Interviewer: What surface of the target does this binder cover?

Designer: A largely acidic face of a DUF952 domain-containing protein from Halobacteria. The binder is an antibody Fv whose VH loops lie along strands and the adjoining loops, while VL meets a helix near the N-terminus. Nothing here has been made or assayed, so structures and binding effects alike are predictions.

Interviewer: The target sequence is MAYIAHILAPADWETFEQTEEYRPASLDEQGFVHCSKLGQIVVVADVAHAHRDEWVLLLLDESRLEAPVRYETNEDGGSSFPHVYGPLTLDAVVDSFDFERDQTGFRLPEGLLNYESVR

The starting design is VH: EVQLVESGGGLVKPGGSLRLSCAASGFTFDDYRMSWVRQTPEKRLEWVATIRPKTGTTYFPDSVQGRFTISRDNAKNSLYLQMNSLRAEDTAVYYCAREQRTRFLPGMDSWGQGTTVTVSS VL: DIVMTQTPLSLSVTPGQPASISCKSSQSLLVGKRLNRLNWYLQKPGQSPQLLIYLASNRFSGVPDRFSGSGSGTDFTLKISRVEAEDVGVYYCLQGYKYPLTFGGGTKVEIK

Predicted complex (target, then binder):
């Protein structure tokens, strides 16, 4: 069982909870939702999410996603990132966390430590 | 073990001010929203304020908006409530509470023992 | 603001008998198809409130299985299958749907 993560604005999470489906702009523009492995969360947040201080972090069970997941690399052939080729569905969300930046940057929430890798 | 210990309650005249403190231990303080909840003499529970873990964004009901300020010092694991322009209806036991934000949204999962504020002529 | 109405205001229960407490909200607490943002708390005499039930039906850690929560939308119920002496106190519901957070007025449970 593999867990992957997604970072989104609080308002988008509110909408996702109500509609049970999440369709970010990247899905229309690039064909997939950007996700990360658990070890990639902080780096991704510091690079791509530092323009705001308040986010929501979602923990997803990859096996519960309806859309295909592909692990794809950037142009330089570095680490692969999970890309979800379709909307996220609420039944794949295992947990959600306040995810906030302070002067030292982002840090993983304490509650994430309750989740073990099964593989 | 989560521990929350409030202090700073007392007797104050209408229009006065008080500052409440809450010392937290047993958890990663800056991962949680923190709240103040008060219990009136009639035993009603009223939410009073919430502050976000790191950004310090705050939330208040209309009854205290503009009169109360919530703050936190994450280096000291401490939560504060500054109460100004106090009124008789502010008389209550004030509880510090940790607000759970994982997969169940706003609710207090740990409470202190409370500190009593009495506003009386 | 979401108004939370609890009934009854008090209960006197013979030990070992069931008890049932109602909480009604002025608007739906349901998020999506199944997440009801309703919590139940017990305040025992001389103590601070403690969490019993979250998301309408889930028992918090350490809560005995004689406590159960049910309901959806605007109507919620807390049941105690067999009331024990340690269950005496005031029970409150709380909506966690949106700020301002609001509590029900409380239900006092006593042993007769």
């Amino acid at each position: 069982m593999a867990y992957i993560a997604h970072i989104l604005a609080p308002a988008d999470w509110e909408t996702f909870e109500q509609t049970e489906e999440y369709r970010p702009a990247s899905l229309d523009e690039q064909g997939f939702v950007h996700c990360s492995k658990l070890g990639q969360i902080v780096v991704v947040a510091d690079v791509a999410h530092a323009h705001r201080d308040e986010w929501v972090l979602l923990l997803l069970d990859e096996s519960r996603l309806e859309a295909p997941v592909r692990y794809e690399t950037n142009e330089d052939g570095g680490s692969s990132f999970p890309h979800v080729y379709g909307p996220l569905t609420l039944d794949a969300v295992v947990d959600s966390f306040d995810f906030e930046r302070d002067q030292t940057g982002f840090r993983l929430p304490e509650g994430l430590l309750n989740y073990e890798s099964v593989r | 073990e989560v521990q929350l210990v409030e202090s700073g309650g007392g007797l104050v005249k209408p229009g006065g001010s008080l500052r409440l403190s809450c010392a937290a231990s047993g958890f990663t303080f800056d991962d949680y929203r923190m709240s103040w909840v008060r219990q009136t003499p009639e035993k009603r529970l009223e939410w009073v304020a919430t502050i976000r873990p790191k950004t310090g964004t705050t939330y208040f009901p209309d009854s205290v908006q503009g009169r109360f300020t919530i703050s936190r010092d994450n280096a000291k694991n401490s939560l504060y409530l500054q109460m100004n322009s106090l009124r008789a209806e502010d008389t209550a036991v004030y509880y510090c509470a940790r607000e759970q934000r994982t997969r169940f949204l706003p609710g207090m999962d740990s409470w202190g023992q409370g500190t009593t504020v009495t506003v009386s002529s | 603001d979401i108004v939370m109405t609890q009934t009854p205001l008090s209960l006197s229960v013979t030990p070992g008998q069931p008890a049932s407490i109602s909480c009604k909200s002025s608007q739906s607490l349901l998020v999506g198809k199944r997440l009801n943002r309703l919590n139940w708390y017990l305040q025992k005499p001389g103590q601070s409130p403690q969490l019993l039930i979250y998301l309408a039906s889930n028992r918090f850690s350490g809560v005995p299985d004689r406590f159960s929560g049910s309901g959806s939308g605007t109507d919620f119920t807390l049941k105690i299958s067999r009331v024990e002496a340690e269950d005496v106190g005031v029970y409150y519901c709380l909506q966690g749907y949106k700020y301002p957070l609001t509590f029900g007025g409380g239900t006092k449970v006593e042993i007769k």

Numbering runs sequentially along each chain, binder residues are marked VH or VL, and each step is compared with the incumbent, the best design so far. Is binding lower or higher after VH Thr55 to Ile with VL Tyr97 to Phe?

Designer: Much lower, by prediction. VH Thr55 in CDR-H2 hydrogen-bonds to target Glu54, and VL Tyr97 in CDR-L3 to target Gln18. Both edits remove a hydroxyl, which may be the cost, but the variant has no reliable placement to inspect.

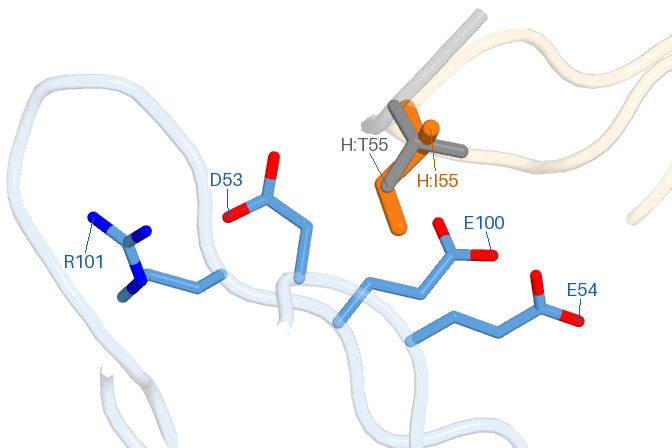
VH Thr55 to Ile near target Asp53, Glu54, Glu100 and Arg101, with the old side chain gray, the new one orange and target residues blue. In every panel, a dashed line is a polar contact in that particular model; the discussion ignores those that don't recur across predictions.

Interviewer: Is it a worse binder after VH Arg103 to Phe with VL Val31 to Tyr?

Designer: Yes, it is predicted to bind far worse. VH Arg103 in CDR-H3 hydrogen-bonds to the backbone of target Val94 and lies against Asp95, while VL Val31 in CDR-L1 rests on target Glu17. Aromatic rings may suit these acidic neighbours poorly, though the new pose is too uncertain to tell.

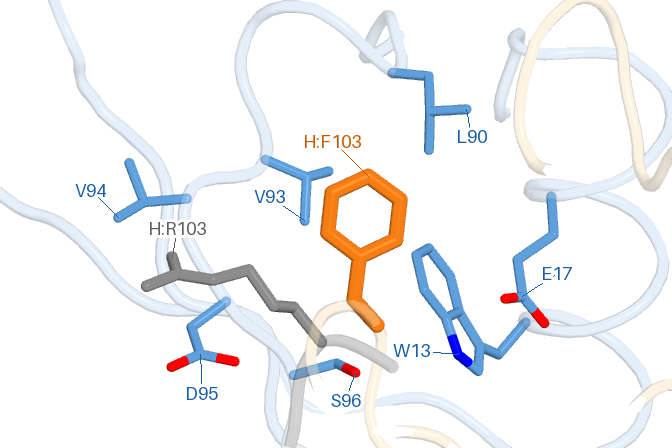
VH Arg103 to Phe, with target Trp13, Glu17, Leu90 and Val93 through Ser96.

Interviewer: Does binding rise after VH Thr102 to Asn with VL Gly32 to Thr?

Designer: No, predicted binding falls sharply. VH Thr102 only grazes target Asp95 through Phe97, and VL Gly32 makes a backbone-to-backbone hydrogen bond with target Glu17. A branched residue could disturb a turn that glycine allows, but without a dependable pose that is conjecture.

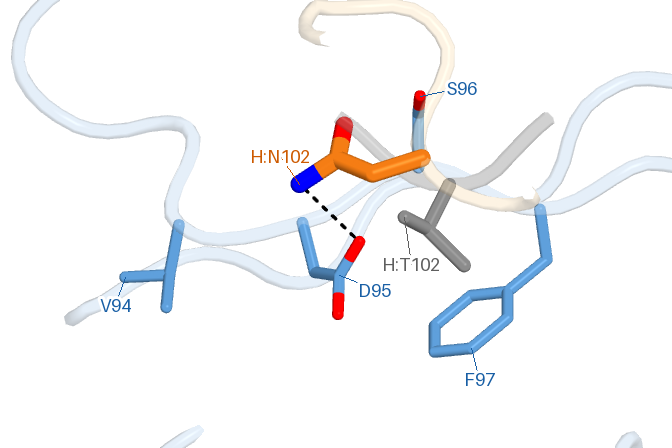
VH Thr102 to Asn beside target Val94 through Phe97.

Interviewer: Is VH Tyr32 to Lys with VH Arg52 to Tyr worth pursuing?

Designer: No, it is expected to bind much worse. VH Tyr32 hydrogen-bonds to target Glu110, and VH Arg52 forms salt bridges with target Glu54 and Glu100. The variant's position is unresolved, but tyrosine cannot supply that charge pairing.

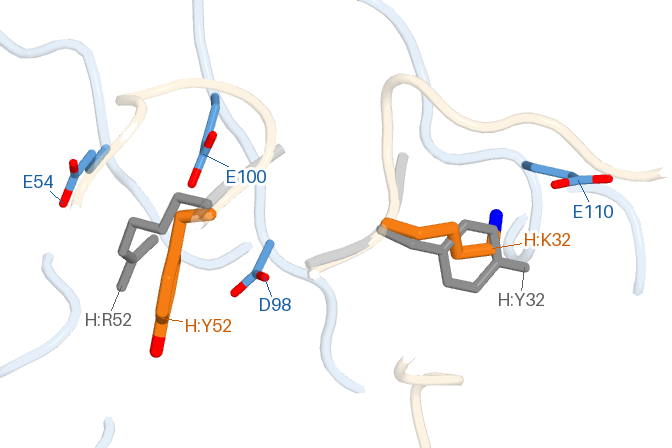
VH Arg52 to Tyr and VH Tyr32 to Lys, overlaid on the earlier pose, with target Glu54, Asp98, Glu100 and Glu110.

Interviewer: Does VH Asp31 to Gln with VH Lys54 to Arg give a tighter or a looser binder?

Designer: Far tighter in the prediction, and it becomes the incumbent. VH Asp31 in CDR-H1 puts a negative charge beside target Glu110. Glutamine removes that charge, keeps the hydrogen bond to the Glu110 backbone and adds one to the backbone of target Leu108.

VH Lys54 lies against target Glu100 and Asp102. Arginine, with its broader array of donors, forms a salt bridge with Asp102 and hydrogen-bonds to target Thr104 and the Gly105 backbone, although it remains near the like-charged target Arg107. Elsewhere, VH Arg103 gains contact with target Trp13 and a salt bridge to Glu17, while VH Thr28 lets go of target Glu110. Both edits look helpful, but their shares cannot be separated.

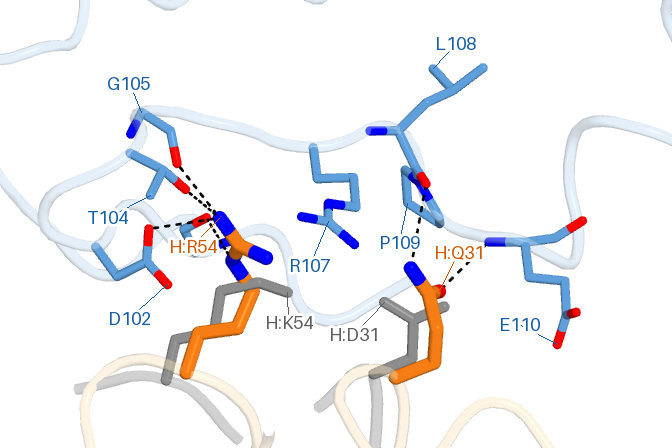
VH Lys54 to Arg and VH Asp31 to Gln, with target Glu100, Asp102, Thr104, Gly105 and Arg107 through Glu110.

Interviewer: Is binding lower or higher after VH Thr55 to Gln with VH Phe104 to His?

Designer: The computed binding is much lower. VH Gln55 loses threonine's hydrogen bond to target Glu54 and its close fit against Glu100, so being polar seems insufficient here. VH Phe104 covers target Val94 and Asp95. Histidine hydrogen-bonds to the Val94 backbone but gives up the packing there and the backbone bond to Asp95. The salt bridge from VL Arg34 to target Asp91 also goes.

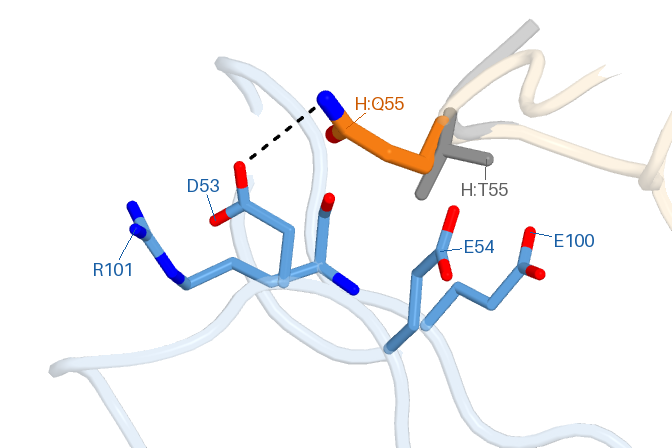
VH Thr55 to Gln beside target Asp53, Glu54, Glu100 and Arg101.

Interviewer: Is it a worse binder after VH Arg101 to His with VL Tyr99 to Thr?

Designer: No, it is predicted to bind better, and both edits stay. VH Arg101 merely brushes target Ser96 and Asp98, whereas histidine settles against Asp98, perhaps because a compact ring fits more readily. VL position 99 has no lasting target contact either way, though an indirect contribution is possible.

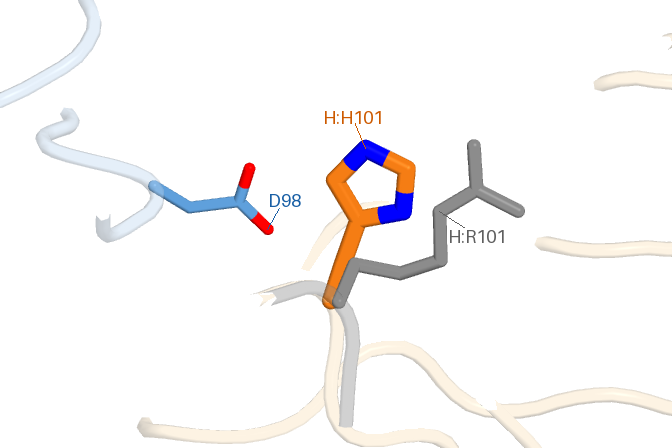
VH Arg101 to His beside target Asp98.

Interviewer: Does binding rise after VL Ala56 to Val with VL Gly96 to Leu?

Designer: Yes, predicted binding rises, and this is the new incumbent. Neither position, in CDR-L2 and CDR-L3 respectively, holds a contact with the target before or after, so the contacts do not explain the gain. The larger side chains might support the loops from within.

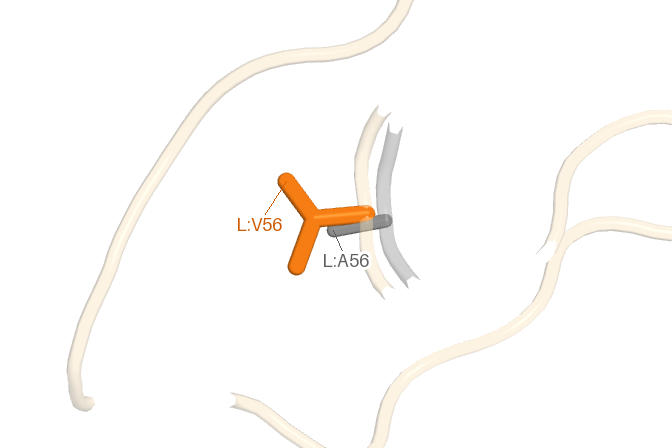
VL Ala56 to Val, with no target residue near enough to draw.

Interviewer: Is VH Pro53 to Tyr with VH Arg54 to Leu worth pursuing?

Designer: No, it is expected to bind worse. VH Pro53 rests on target Glu100, and tyrosine adds hydrogen bonds to the backbone of target Asp98 and Glu100. VH Leu54 still lies along the target loop but loses the Asp102 salt bridge and the bonds to Thr104 and Gly105. Those losses plausibly outweigh the additions.

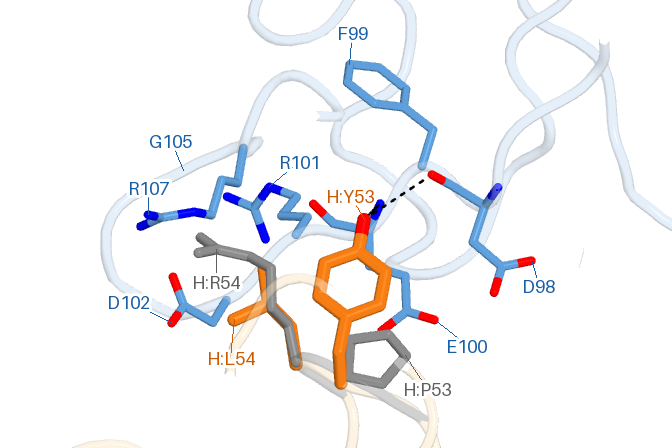
VH Arg54 to Leu and VH Pro53 to Tyr, with target Asp98 through Asp102, Gly105 and Arg107.

Interviewer: Tighter or looser with VH Pro53 to Arg and VH Arg54 to Glu?

Designer: Much looser, as modelled. VH Arg53 reaches the backbone of target Asp98 without forming a salt bridge. VH Glu54 pairs with target Arg107, but places negative charge beside Asp102 and drops the bonds to Thr104 and Gly105. This suggests that complementing Asp102 matters more than complementing Arg107, although losing the proline could also hurt.

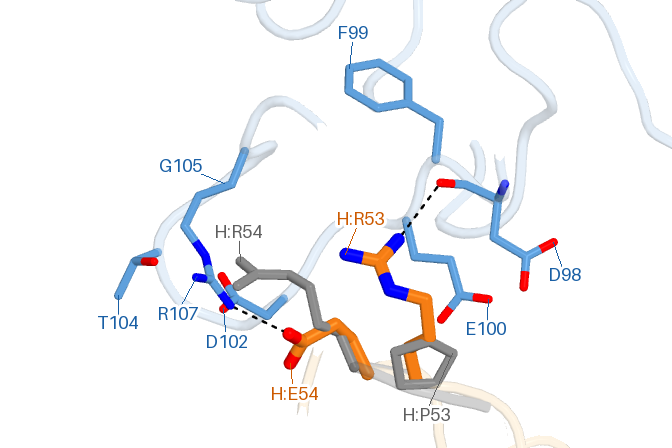
VH Arg54 to Glu and VH Pro53 to Arg, with target Asp98 through Glu100, Asp102, Thr104, Gly105 and Arg107.

Interviewer: Is binding lower or higher after VH Arg52 to Leu with VL Leu35 to Phe?

Designer: Far lower in the prediction. VH Arg52 now forms salt bridges with target Glu54, Asp98 and Glu100. Leucine still touches the glutamates but leaves this acidic cluster without a central positive charge, a likely cost. VL position 35 loses only a faint contact with target Glu17, though VH Arg103 also loses its salt bridge there.

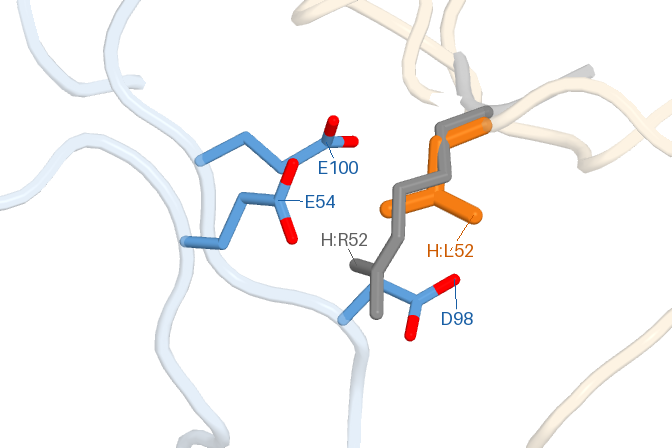
VH Arg52 to Leu among target Glu54, Asp98 and Glu100.

Interviewer: Is it a worse binder after VH Thr55 to Asn with VH Thr102 to Gln?

Designer: Yes, much worse by prediction, and it cannot be placed with confidence. In the incumbent, VH Thr102 leans on target Phe97, and VH Thr55 nestles among target Asp53, Glu54 and Glu100. With Ile, Gln and Asn all faring badly at VH 55, a small hydroxyl side chain looks preferred, though each comes with another edit.

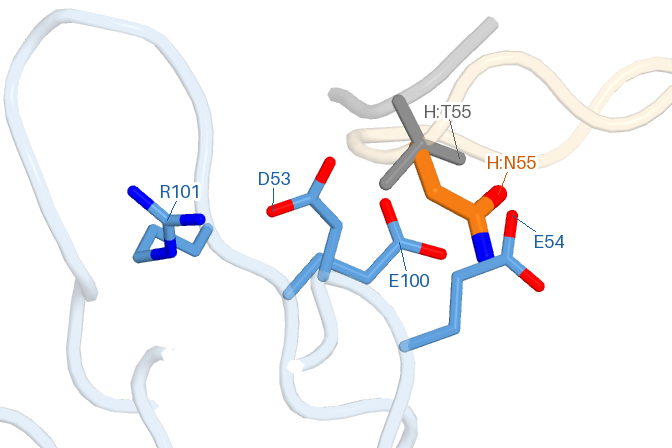
VH Thr55 to Asn, overlaid on the earlier pose, with target Asp53, Glu54, Glu100 and Arg101.

Interviewer: Does binding rise after VH His101 to Phe with VH Arg103 to Lys?

Designer: No, the computed binding drops steeply. In the incumbent, VH His101 hydrogen-bonds to target Asp98, which phenylalanine can only touch. VH Lys103 keeps contact with target Trp13 and Leu90 and finds the backbone of Leu90 and Val93, but loses arginine's salt bridge to Glu17. Positive charge alone may be insufficient without arginine's reach.

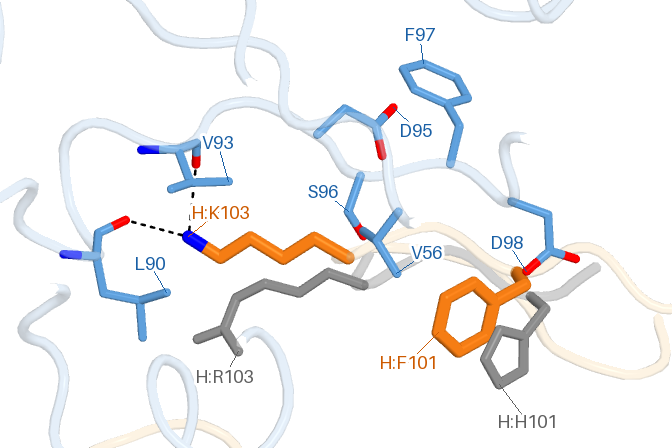
VH Arg103 to Lys and VH His101 to Phe, with target Val56, Leu90, Val93 and Asp95 through Asp98.

Interviewer: Is VH Arg52 to Tyr with VH Arg54 to Glu worth pursuing?

Designer: No, it is predicted to bind far worse, with no trustworthy pose. The edits remove the arginines that pair with target Glu54, Asp98, Glu100 and Asp102, and add an acid, so mismatched charge is a reasonable explanation.

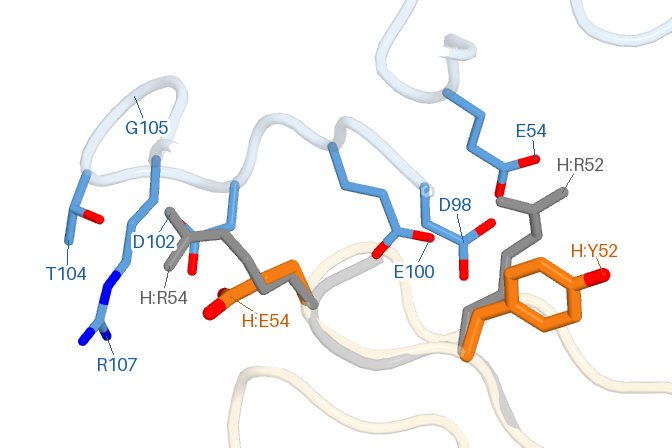
VH Arg54 to Glu and VH Arg52 to Tyr, overlaid on the earlier pose, with target Glu54, Asp98, Glu100, Asp102, Thr104, Gly105 and Arg107.

Interviewer: Which design is best overall?

Designer: The one from the eighth step, carrying VH Gln31, Arg54 and His101 with VL Val56, Leu96 and Thr99. It is predicted to bind far better than the start, with a confidently modelled interface.

Its sequence is VH: EVQLVESGGGLVKPGGSLRLSCAASGFTFDQYRMSWVRQTPEKRLEWVATIRPRTGTTYFPDSVQGRFTISRDNAKNSLYLQMNSLRAEDTAVYYCAREQHTRFLPGMDSWGQGTTVTVSS VL: DIVMTQTPLSLSVTPGQPASISCKSSQSLLVGKRLNRLNWYLQKPGQSPQLLIYLVSNRFSGVPDRFSGSGSGTDFTLKISRVEAEDVGVYYCLQLYKTPLTFGGGTKVEIK

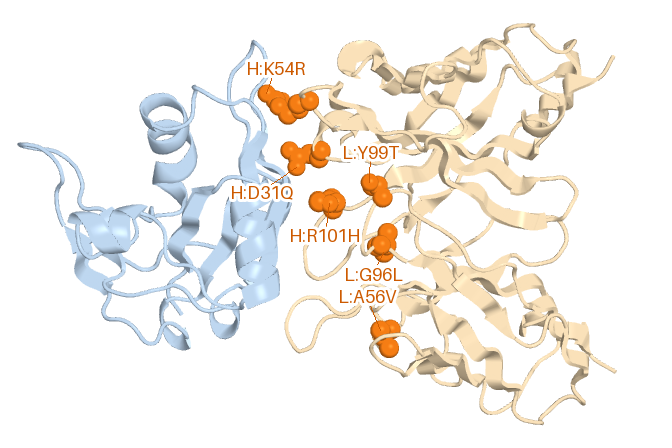
The whole final complex, with the target pale blue, the binder pale orange and side chains that differ from the start as orange spheres.

Interviewer: So what does this target want from a binder?

Designer: The predictions favor well-placed positive charge and hydrogen-bond donors, with the caution that every edit comes paired. That means arginine at VH 52 for target Glu54, Asp98 and Glu100, at VH 54 for the loop around target Asp102, and at VH 103 for target Glu17. They favor neutral glutamine at VH 31 beside target Glu110, threonine at VH 55 against target Glu54, histidine at VH 101 for target Asp98, and phenylalanine at VH 104 over target Val94. VL Arg34, Arg37 and Tyr97 supply polar contacts at the other end of the site.

They disfavor acids facing target carboxylates, and hydrophobic or aromatic replacements for the bridging arginines. Extra contacts elsewhere do not appear to make up for losing those salt bridges.